The target is a putative Rickettsia 17 kDa surface antigen from Rhodospirillales, possibly a single domain of that protein.

Target sequence: MDAADNAGLQGALRQVAAKPVDEVVGWANPDSGKRGAVKILRDGYDSDNRPCREFHSVVILDKLYQHATGFLCRQPDGAWEVADLREFPLFRRPD

Starting binder, a nanobody: QVQLQESGGGLVQAGGSLRLSCAASGNTFGLIVMGWYRQAPGKEREFVAAINILGDTDYADSVKGRFTISRDNAKNTVYLQMNSLKPEDTAVYYCASINDNYWGQGTQVTVSS

In silico complex, binder last:
Amino acid sequence: MDAADNAGLQGALRQVAAKPVDEVVGWANPDSGKRGAVKILRDGYDSDNRPCREFHSVVILDKLYQHATGFLCRQPDGAWEVADLREFPLFRRPD
Amino acid sequence: QVQLQESGGGLVQAGGSLRLSCAASGNTFGLIVMGWYRQAPGKEREFVAAINILGDTDYADSVKGRFTISRDNAKNTVYLQMNSLKPEDTAVYYCASINDNYWGQGTQVTVSS
Repeated sequence: MDAADNAGLQGALRQVAAKPVDEVVGWANPDSGKRGAVKILRDGYDSDNRPCREFHSVVILDKLYQHATGFLCRQPDGAWEVADLREFPLFRRPD
Repeated sequence: QVQLQESGGGLVQAGGSLRLSCAASGNTFGLIVMGWYRQAPGKEREFVAAINILGDTDYADSVKGRFTISRDNAKNTVYLQMNSLKPEDTAVYYCASINDNYWGQGTQVTVSS
């Protein structure tokens, strides 16, 4: 992931934080050829009783898929912060 | 574990149309690449169509122009619109989560001449 890829992902995460569960927000970087999708999986709370939303992130390059889950947790200033990323094995779509 | 349930199969005359649905439940974060496969009696299961989480589609040559795959990510549901049906389209149609190899139980489609 280059800097533009990461900026696209962060923008999509900010948007998806306000979306219903399972609604997909996409991002793209034409220079790298990477695209991604993020969606909220469920709502909950962390150990400090802060609201958190579990998300799923997919990065796509041609037929290669990398995906992870993590949490967006509400900070005292009202911003969302990413925590607890869990990556899954790469998937290559067969032809 | 994700659970996939097909519906919409049935009996239809040649030239007719059917719309299959596949509702996903459980751990739906694995619904990255969804697809439809079919198996006629005495034949191997064959690929029909696929769609990824961003809406990119792919089709077997035998169904291009007649079948359309679509998905509603908010509902975790995948559809197969089948038009201009032929007797050779008769099969059990299976919904699949291709990226993690989960399958529905199938729905019968029968196209009479």

The site spans target strands bearing Arg35, Ala37, Lys39, Leu41, His56 and Tyr65, along with loop residues including Asp22, Val24, Phe91 and Arg93. Numbering is sequential along each chain, not an antibody scheme.

All structures and binding effects here are computed, not measured, and reflect how a model judges the interface. Each mutant is compared with the parent sequence, the best binder so far.

## Mutant 1

Problem: Binder Leu54 rests against target Arg35, Gly36, Ala37 and Ile60, while binder Asp56 forms a salt bridge with that arginine. Would Leu54Phe/Asp56Ser hurt the binder's predicted grip?

Solution: Yes, binding is predicted to weaken greatly. No reliable pose emerges. Serine gives up the charge that complements target Arg35, and phenylalanine may fit poorly in leucine's place.

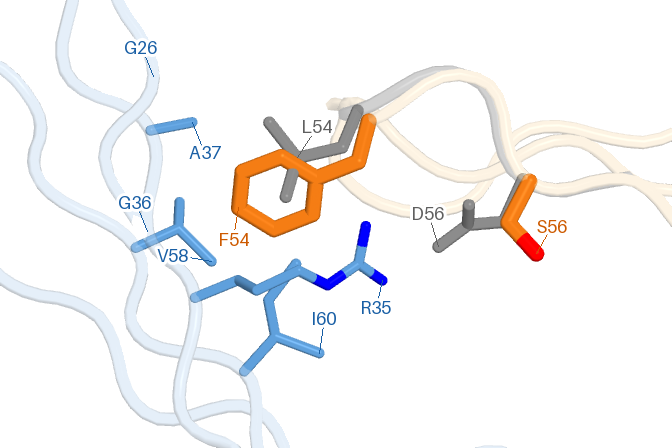
Leu54Phe/Asp56Ser is overlaid on the parent's pose, with old side chains gray, new ones orange, and target residues including Arg35 and Ile60 blue. Only one of the repeated predictions is pictured each time, with dashes for its possible hydrogen bonds; a bond that most other predictions lack is treated as absent in the text.

## Mutant 2

Problem: Binder Phe29 contacts target Leu41, His56, His67, Thr69 and Phe88; binder Asp58 pairs with target Arg93. Is Phe29Leu/Asp58Trp expected to enhance or reduce affinity?

Solution: It is expected to reduce it sharply. The model cannot place the binder confidently. Tryptophan cannot keep the salt bridge, and leucine may cover the ring's patch less fully.

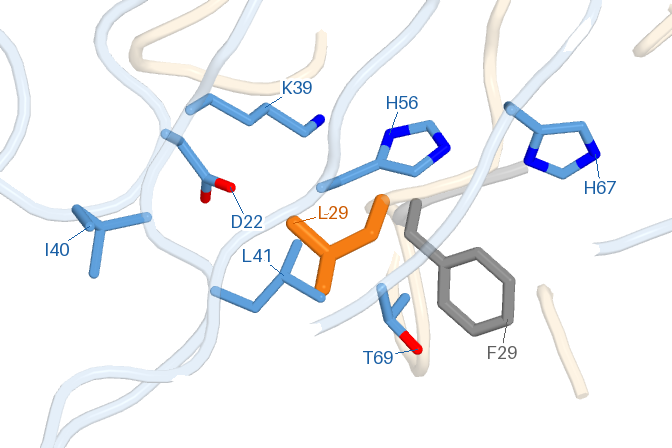
Phe29Leu is overlaid on the parent's pose near target Leu41, His56 and Thr69.

## Mutant 3

Problem: Besides covering that patch, binder Phe29 makes a backbone hydrogen bond to target His56. Binder Gly30 has no consistent contact. Would Phe29Tyr/Gly30Phe be predicted to bind better or worse than the parent sequence?

Solution: Better, by prediction, and it becomes the parent sequence. Binder Tyr29 keeps most of the patch. Binder Phe30 takes over the backbone bond and lies against target Val24, Ala37, Val38, Lys39, His56 and Val58.

Elsewhere, binder Phe47 gains target Pro94 and Asp95, and binder Ile53 trades target Val24 and Ala37 for Val58. A ring in place of glycine plausibly buries more nonpolar surface, though neither substitution is tested alone.

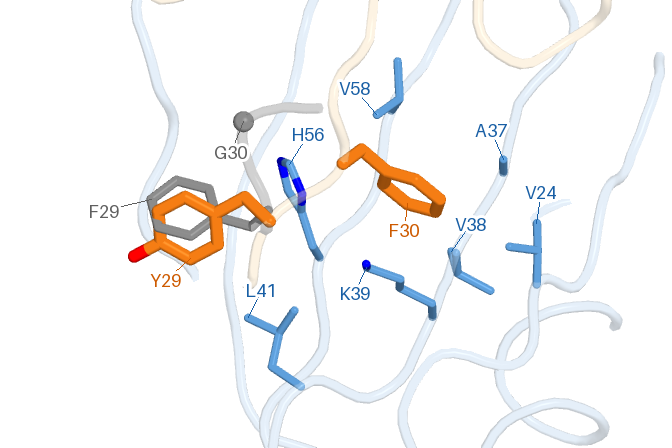
Phe29Tyr/Gly30Phe is shown with target Val24, Lys39, Leu41 and His56.

## Mutant 4

Problem: Binder Tyr29 touches target Leu41, His56, Thr69 and Phe88, whereas binder Leu31 makes no lasting contact. Assume Tyr29Ser/Leu31Ile is introduced. Is binding predicted to drop?

Solution: No, it is predicted to rise, and both substitutions carry forward. Binder Ser29 makes a backbone hydrogen bond to target Lys39 as binder Thr28 loses its own, and binder Ile31 still has no regular partner.

Binder Phe30 leaves target Val24 and Ala37 for Leu41, Thr69 and Phe88. This suggests that one ring can serve the patch, with a small neighbor making room for it.

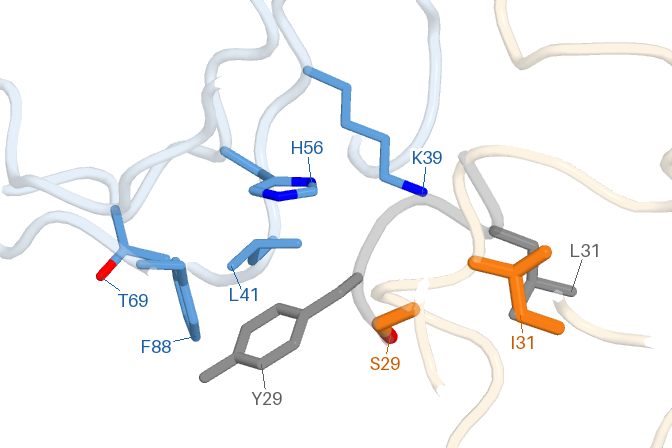
Tyr29Ser/Leu31Ile is shown with target Lys39, Leu41 and His56.

## Mutant 5

Problem: Binder Ser29 has only its backbone bond to target Lys39, and binder Asp56 pairs with target Arg35. Would Ser29Gln/Asp56Glu hurt the modelled grip?

Solution: No, it is predicted to improve it, and this becomes the parent sequence. Binder Gln29 keeps the backbone bond, lies against target Asp22 and Leu41, and hydrogen-bonds to that aspartate and to the leucine's backbone.

Binder Glu56 retains the salt bridge and now also packs against target Arg35, while binder Asp58 gains a salt bridge to target Lys63. Longer polar side chains probably reach their partners more easily, but the contributions cannot be separated.

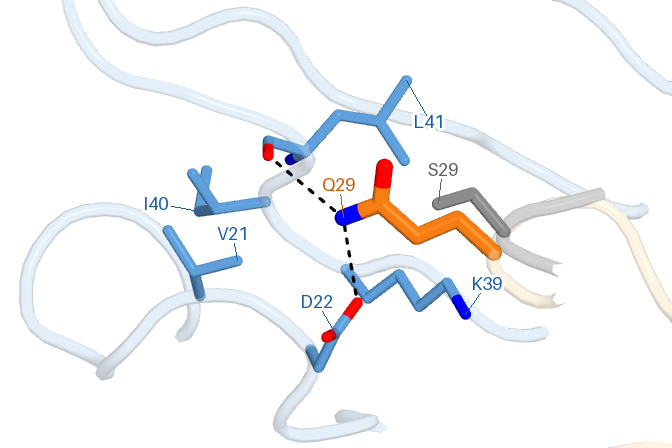
Ser29Gln is shown with target Asp22, Lys39 and Leu41.

## Mutant 6

Problem: Binder Val33 sits against target Tyr65, Phe91 and Arg93, and binder Asn99 touches the same phenylalanine. Is Val33Ile/Asn99Gly expected to enhance or reduce affinity?

Solution: A large reduction is expected. The binder's placement becomes uncertain. Isoleucine's extra carbon may crowd a snug spot, while glycine removes a contacting side chain and may loosen its loop.

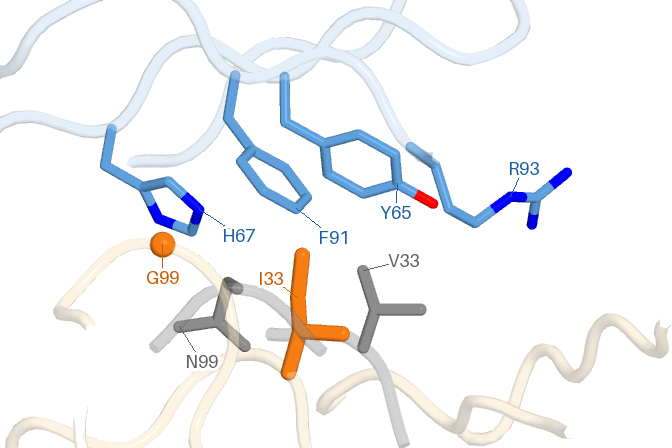
Val33Ile/Asn99Gly is shown with target Tyr65, Phe91 and Arg93.

## Mutant 7

Problem: Binder Leu54 covers target Arg35 through Ala37 and Ile60; binder Ile98 meets target Arg93 and Pro94. Would Leu54Arg/Ile98Phe be predicted to bind better or worse than the parent sequence?

Solution: Far worse, in the prediction. No convincing complex forms. The new arginine may be repelled by target Arg35, and phenylalanine may be too bulky beside the target loop.

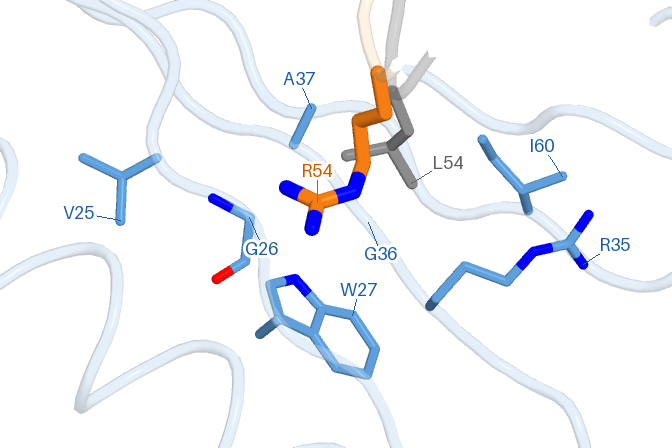
Leu54Arg is overlaid on the parent's pose near target Arg35 and Ile60.

## Mutant 8

Problem: Binder Gln29 hydrogen-bonds to target Asp22, Lys39 and Leu41, and binder Phe30 contacts target Leu41, His56 and Thr69. With Gln29His/Phe30Tyr, is binding predicted to drop?

Solution: Yes, it is predicted to drop. Binder His29 keeps the backbone bond to target Lys39 and touches Leu41, but loses glutamine's side-chain hydrogen bonds. Binder Tyr30 holds the patch and adds target Phe88, while binder Phe47 and Ile98 lose target Arg93. The missing hydrogen bonds are a plausible cause.

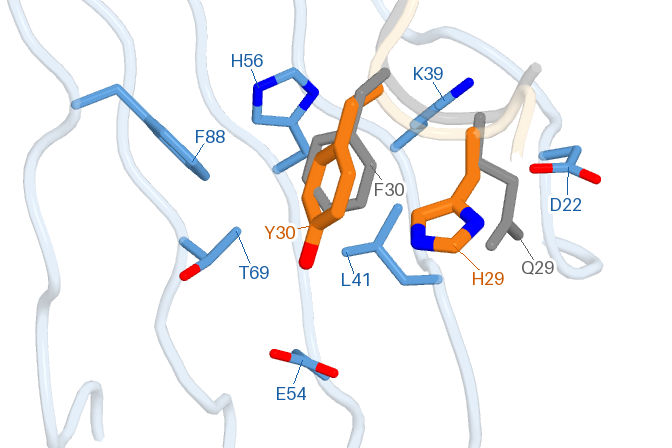
Gln29His/Phe30Tyr is shown with target Asp22, Leu41, His56 and Phe88.

## Mutant 9

Problem: Binder Asn52 touches and hydrogen-bonds to target Tyr65; binder Asp58 forms salt bridges with target Lys63 and Arg93. Would Asn52Ser/Asp58Glu hurt the predicted grip?

Solution: Yes, predicted binding weakens severely. The model settles on no clear pose. Serine may be too short to reach the tyrosine, and glutamate, though still acidic, may misplace the charge.

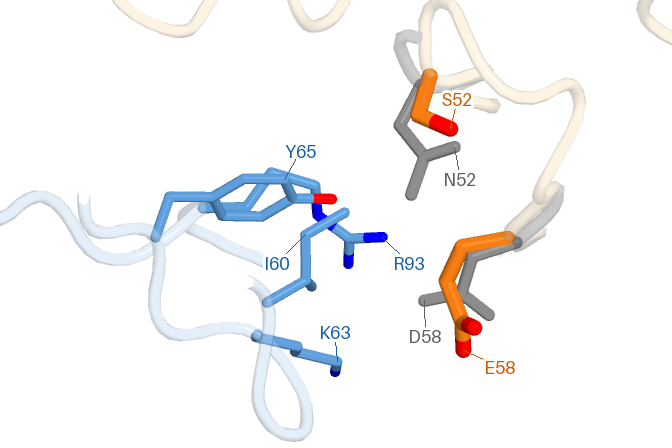
Asn52Ser/Asp58Glu is overlaid on the parent's pose near target Lys63, Tyr65 and Arg93.

## Mutant 10

Problem: Binder Leu54 and Glu56 both lean on target Arg35, the glutamate also forming a salt bridge. Is Leu54Asp/Glu56Leu expected to enhance or reduce affinity?

Solution: It is expected to be strongly reducing. There is no dependable pose to inspect. The loop still carries an acid and a leucine, so their exact placement probably matters more than net charge.

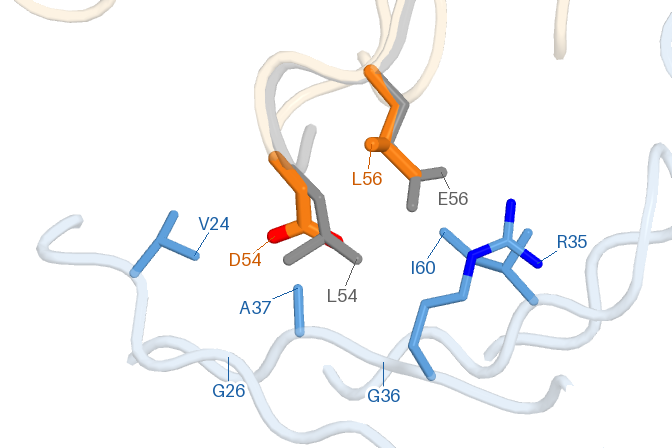
Leu54Asp/Glu56Leu is overlaid on the parent's pose near target Arg35, Ala37 and Ile60.

## Mutant 11

Problem: Binder Gln29 bonds to target Asp22, Lys39 and Leu41. In this parent, binder Ile53 again touches target Val24 and Ala37. Would Gln29Phe/Ile53Val be predicted to bind better or worse?

Solution: Much worse, by computation, with no trustworthy pose. Phenylalanine occupies position 29 in the starting binder, but here it sacrifices hydrogen bonds and may compete with binder Phe30. Valine also offers less nonpolar surface.

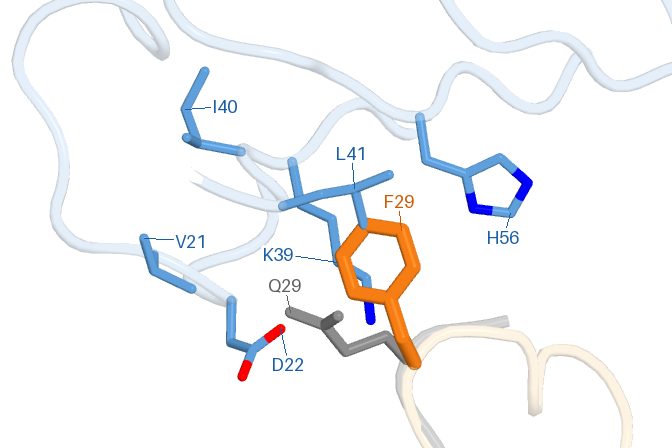
Gln29Phe is overlaid on the parent's pose near target Asp22, Lys39 and Leu41.

## Mutant 12

Problem: Binder Phe30 lies on target Leu41, His56 and Thr69, and binder Asn99 on target Phe91. Assume Phe30Leu/Asn99Asp is introduced. Is binding predicted to drop?

Solution: No, it is predicted to stay about level, and the parent sequence is kept. Binder Leu30 retains target Leu41 and His56, and binder Asp99 retains target Phe91. Binder Tyr37 gains a hydrogen bond to target Pro94's backbone, while binder Gln29 stops packing against target Asp22. Small gains and losses may cancel.

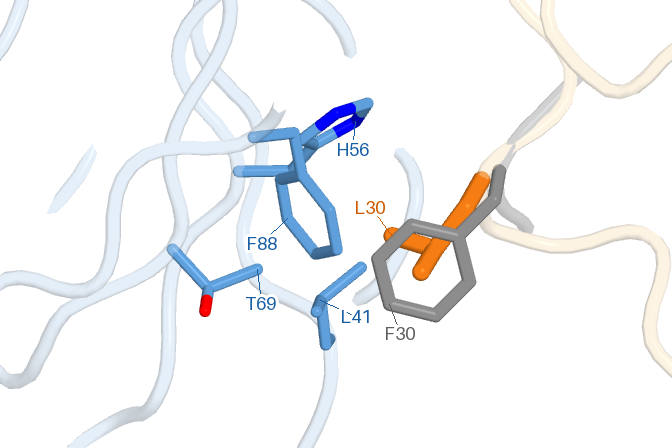
Phe30Leu is shown with target Leu41, His56 and Thr69.

## Mutant 13

Problem: Binder Ile53 contacts target Val24 and Ala37, and binder Asp58 pairs with target Lys63 and Arg93. Would Ile53Tyr/Asp58Gly hurt the modelled grip?

Solution: Yes, modelled binding is far weaker. The complex cannot be positioned reliably. Glycine cannot form the salt bridges, and tyrosine may be oversized for this small nonpolar surface.

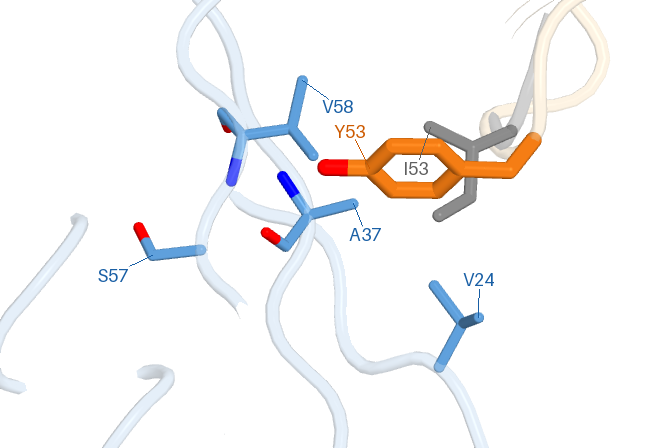
Ile53Tyr is overlaid on the parent's pose near target Val24, Ala37 and Val58.

## Mutant 14

Problem: Binder Phe30 meets target Leu41, His56 and Thr69, while binder Glu56 pairs with target Arg35. Is Phe30Leu/Glu56Gly expected to enhance or reduce affinity?

Solution: A steep reduction is expected, and the pose is unresolved. Since Phe30Leu is tolerated alongside Asn99Asp, suspicion falls on Glu56Gly, which removes the acid and adds flexibility.

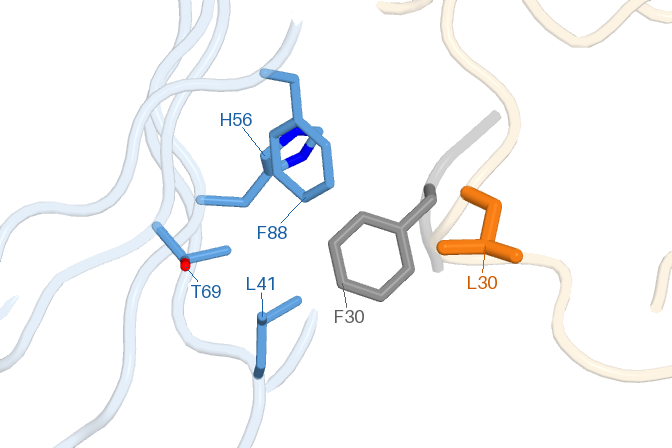
Phe30Leu is overlaid on the parent's pose near target Leu41, His56 and Phe88.

## Mutant 15

Problem: Binder Gln29 bonds to target Asp22, Lys39 and Leu41; binder Ile32 nestles among target His56, Val58, Tyr65, His67 and Phe91. Would Gln29Leu/Ile32Trp be predicted to bind better or worse than the parent sequence?

Solution: It is predicted to bind far worse. No firm placement results. Tryptophan probably overfills isoleucine's niche, and leucine lacks glutamine's hydrogen-bonding amide.

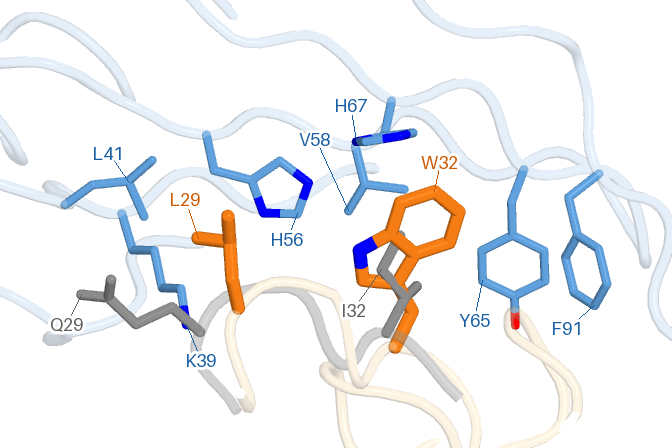
Gln29Leu/Ile32Trp is shown with target Leu41, His56, Tyr65 and His67.

## Mutant 16

Problem: Binder Ile98 rests on target Arg93 and Pro94, and binder Asn99 on target Phe91. With Ile98His/Asn99Phe, is binding predicted to drop?

Solution: Yes, a large drop is predicted. The model is unsure where the binder sits. Histidine may replace aliphatic packing poorly, and both rings may crowd the target loop.

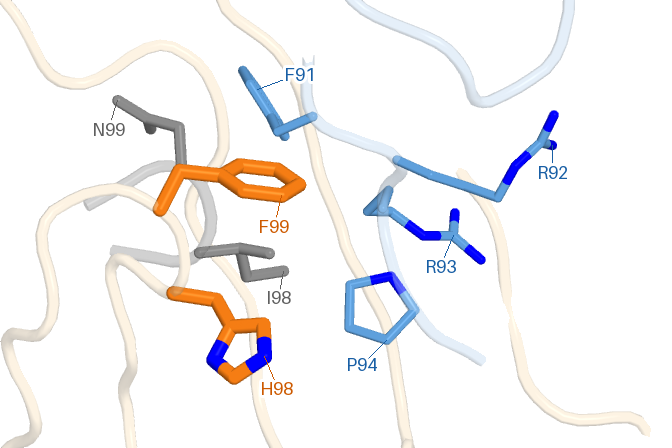
Ile98His/Asn99Phe is overlaid on the parent's pose near target Phe91, Arg93 and Pro94.

## Mutant 17

Problem: Binder Ile32 fills the niche around target Val58 and Tyr65, and binder Leu54 lies by target Gly36 and Ile60. Would Ile32Asp/Leu54Met hurt the predicted grip?

Solution: Yes, binding is predicted to weaken drastically, with no credible pose. Burying a charge in a largely nonpolar niche is the likelier cost, although methionine may also contribute.

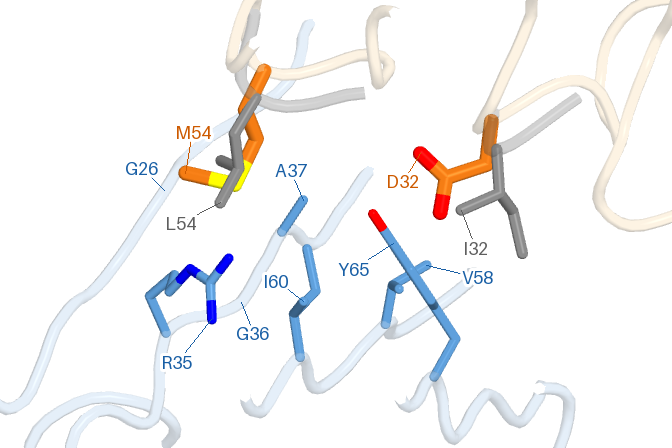
Ile32Asp/Leu54Met is overlaid on the parent's pose near target Val58, Ile60 and Tyr65.

## Mutant 18

Problem: Binder Ile53 touches target Val24 and Ala37; binder Ile98 touches target Arg93 and Pro94. Is Ile53Tyr/Ile98Val expected to enhance or reduce affinity?

Solution: It is expected to reduce it greatly. Binder Tyr53 keeps its partners and adds target Val58, but binder Val98 loses target Arg93 and binder Leu54 loses target Arg35. Poorer packing against the arginines may matter, though these modest changes do not fully explain so large a fall.

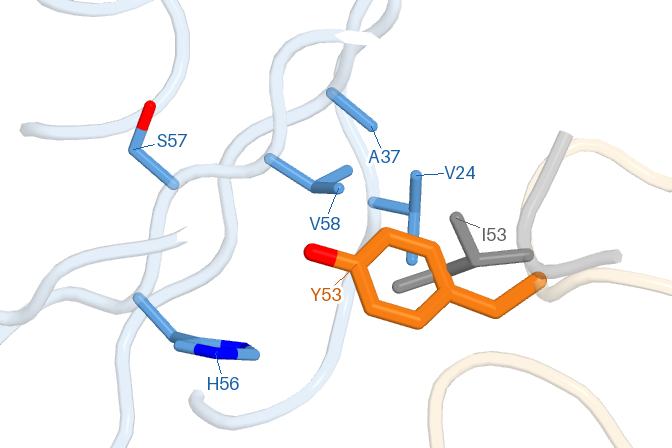
Ile53Tyr is shown with target Val24, Ala37 and Val58.

## Mutant 19

Problem: Binder Asn52 hydrogen-bonds to target Tyr65, and binder Asp58 bridges target Lys63 and Arg93. Would Asn52Phe/Asp58Gln be predicted to bind better or worse than the parent sequence?

Solution: Far worse, according to the model, which finds no well-defined complex. Phenylalanine cannot make the side-chain hydrogen bond, and neutral glutamine cannot form salt bridges. Either loss could be responsible.

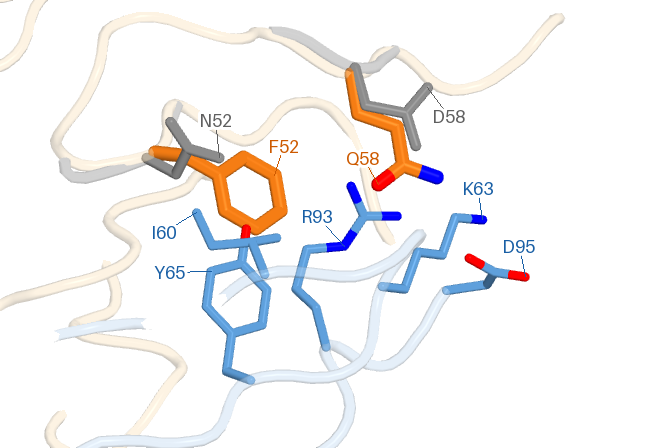
Asn52Phe/Asp58Gln is overlaid on the parent's pose near target Lys63, Tyr65 and Arg93.

## What the target wants

The best design is mutant 5, which carries Phe29Gln/Gly30Phe/Leu31Ile/Asp56Glu relative to the start. It is predicted to bind far better than the starting binder, with a confidently modelled interface.

Final sequence: QVQLQESGGGLVQAGGSLRLSCAASGNTQFIIVMGWYRQAPGKEREFVAAINILGETDYADSVKGRFTISRDNAKNTVYLQMNSLKPEDTAVYYCASINDNYWGQGTQVTVSS

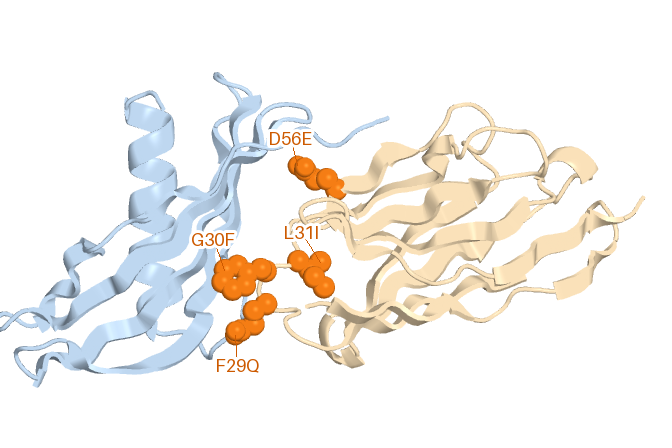
The final complex shows the target in pale blue, the binder in pale orange, and side chains that differ from the start as orange spheres.

Because substitutions come in pairs, preferences at single positions are inferences. In the binder's first loop, CDR1, the predictions favor glutamine at 29 to hydrogen-bond with target Asp22 and the Leu41 backbone. They favor a hydrophobic side chain at 30 against target Leu41 and His56, either phenylalanine or possibly leucine. Compact binder Ile32 and Val33 suit the surface around target Tyr65 and Phe91.

In CDR2, the predictions favor binder Asn52 facing target Tyr65, and aliphatic binder Ile53 and Leu54 over target Val24, Ala37 and Ile60. Acids complement the basic residues: binder Glu56 for target Arg35, and binder Asp58 for target Lys63 and Arg93. In CDR3, binder Ile98 and an asparagine or aspartate at 99 suit the target loop from Phe91 to Pro94.

The predictions disfavor designs that remove either CDR2 acid, put charge at binder positions 32 or 54, or introduce rings at 32, 52, 53, 54, 98 or 99. Even conservative pairs such as Asn52Ser/Asp58Glu fare badly, suggesting that side-chain length matters here alongside chemistry.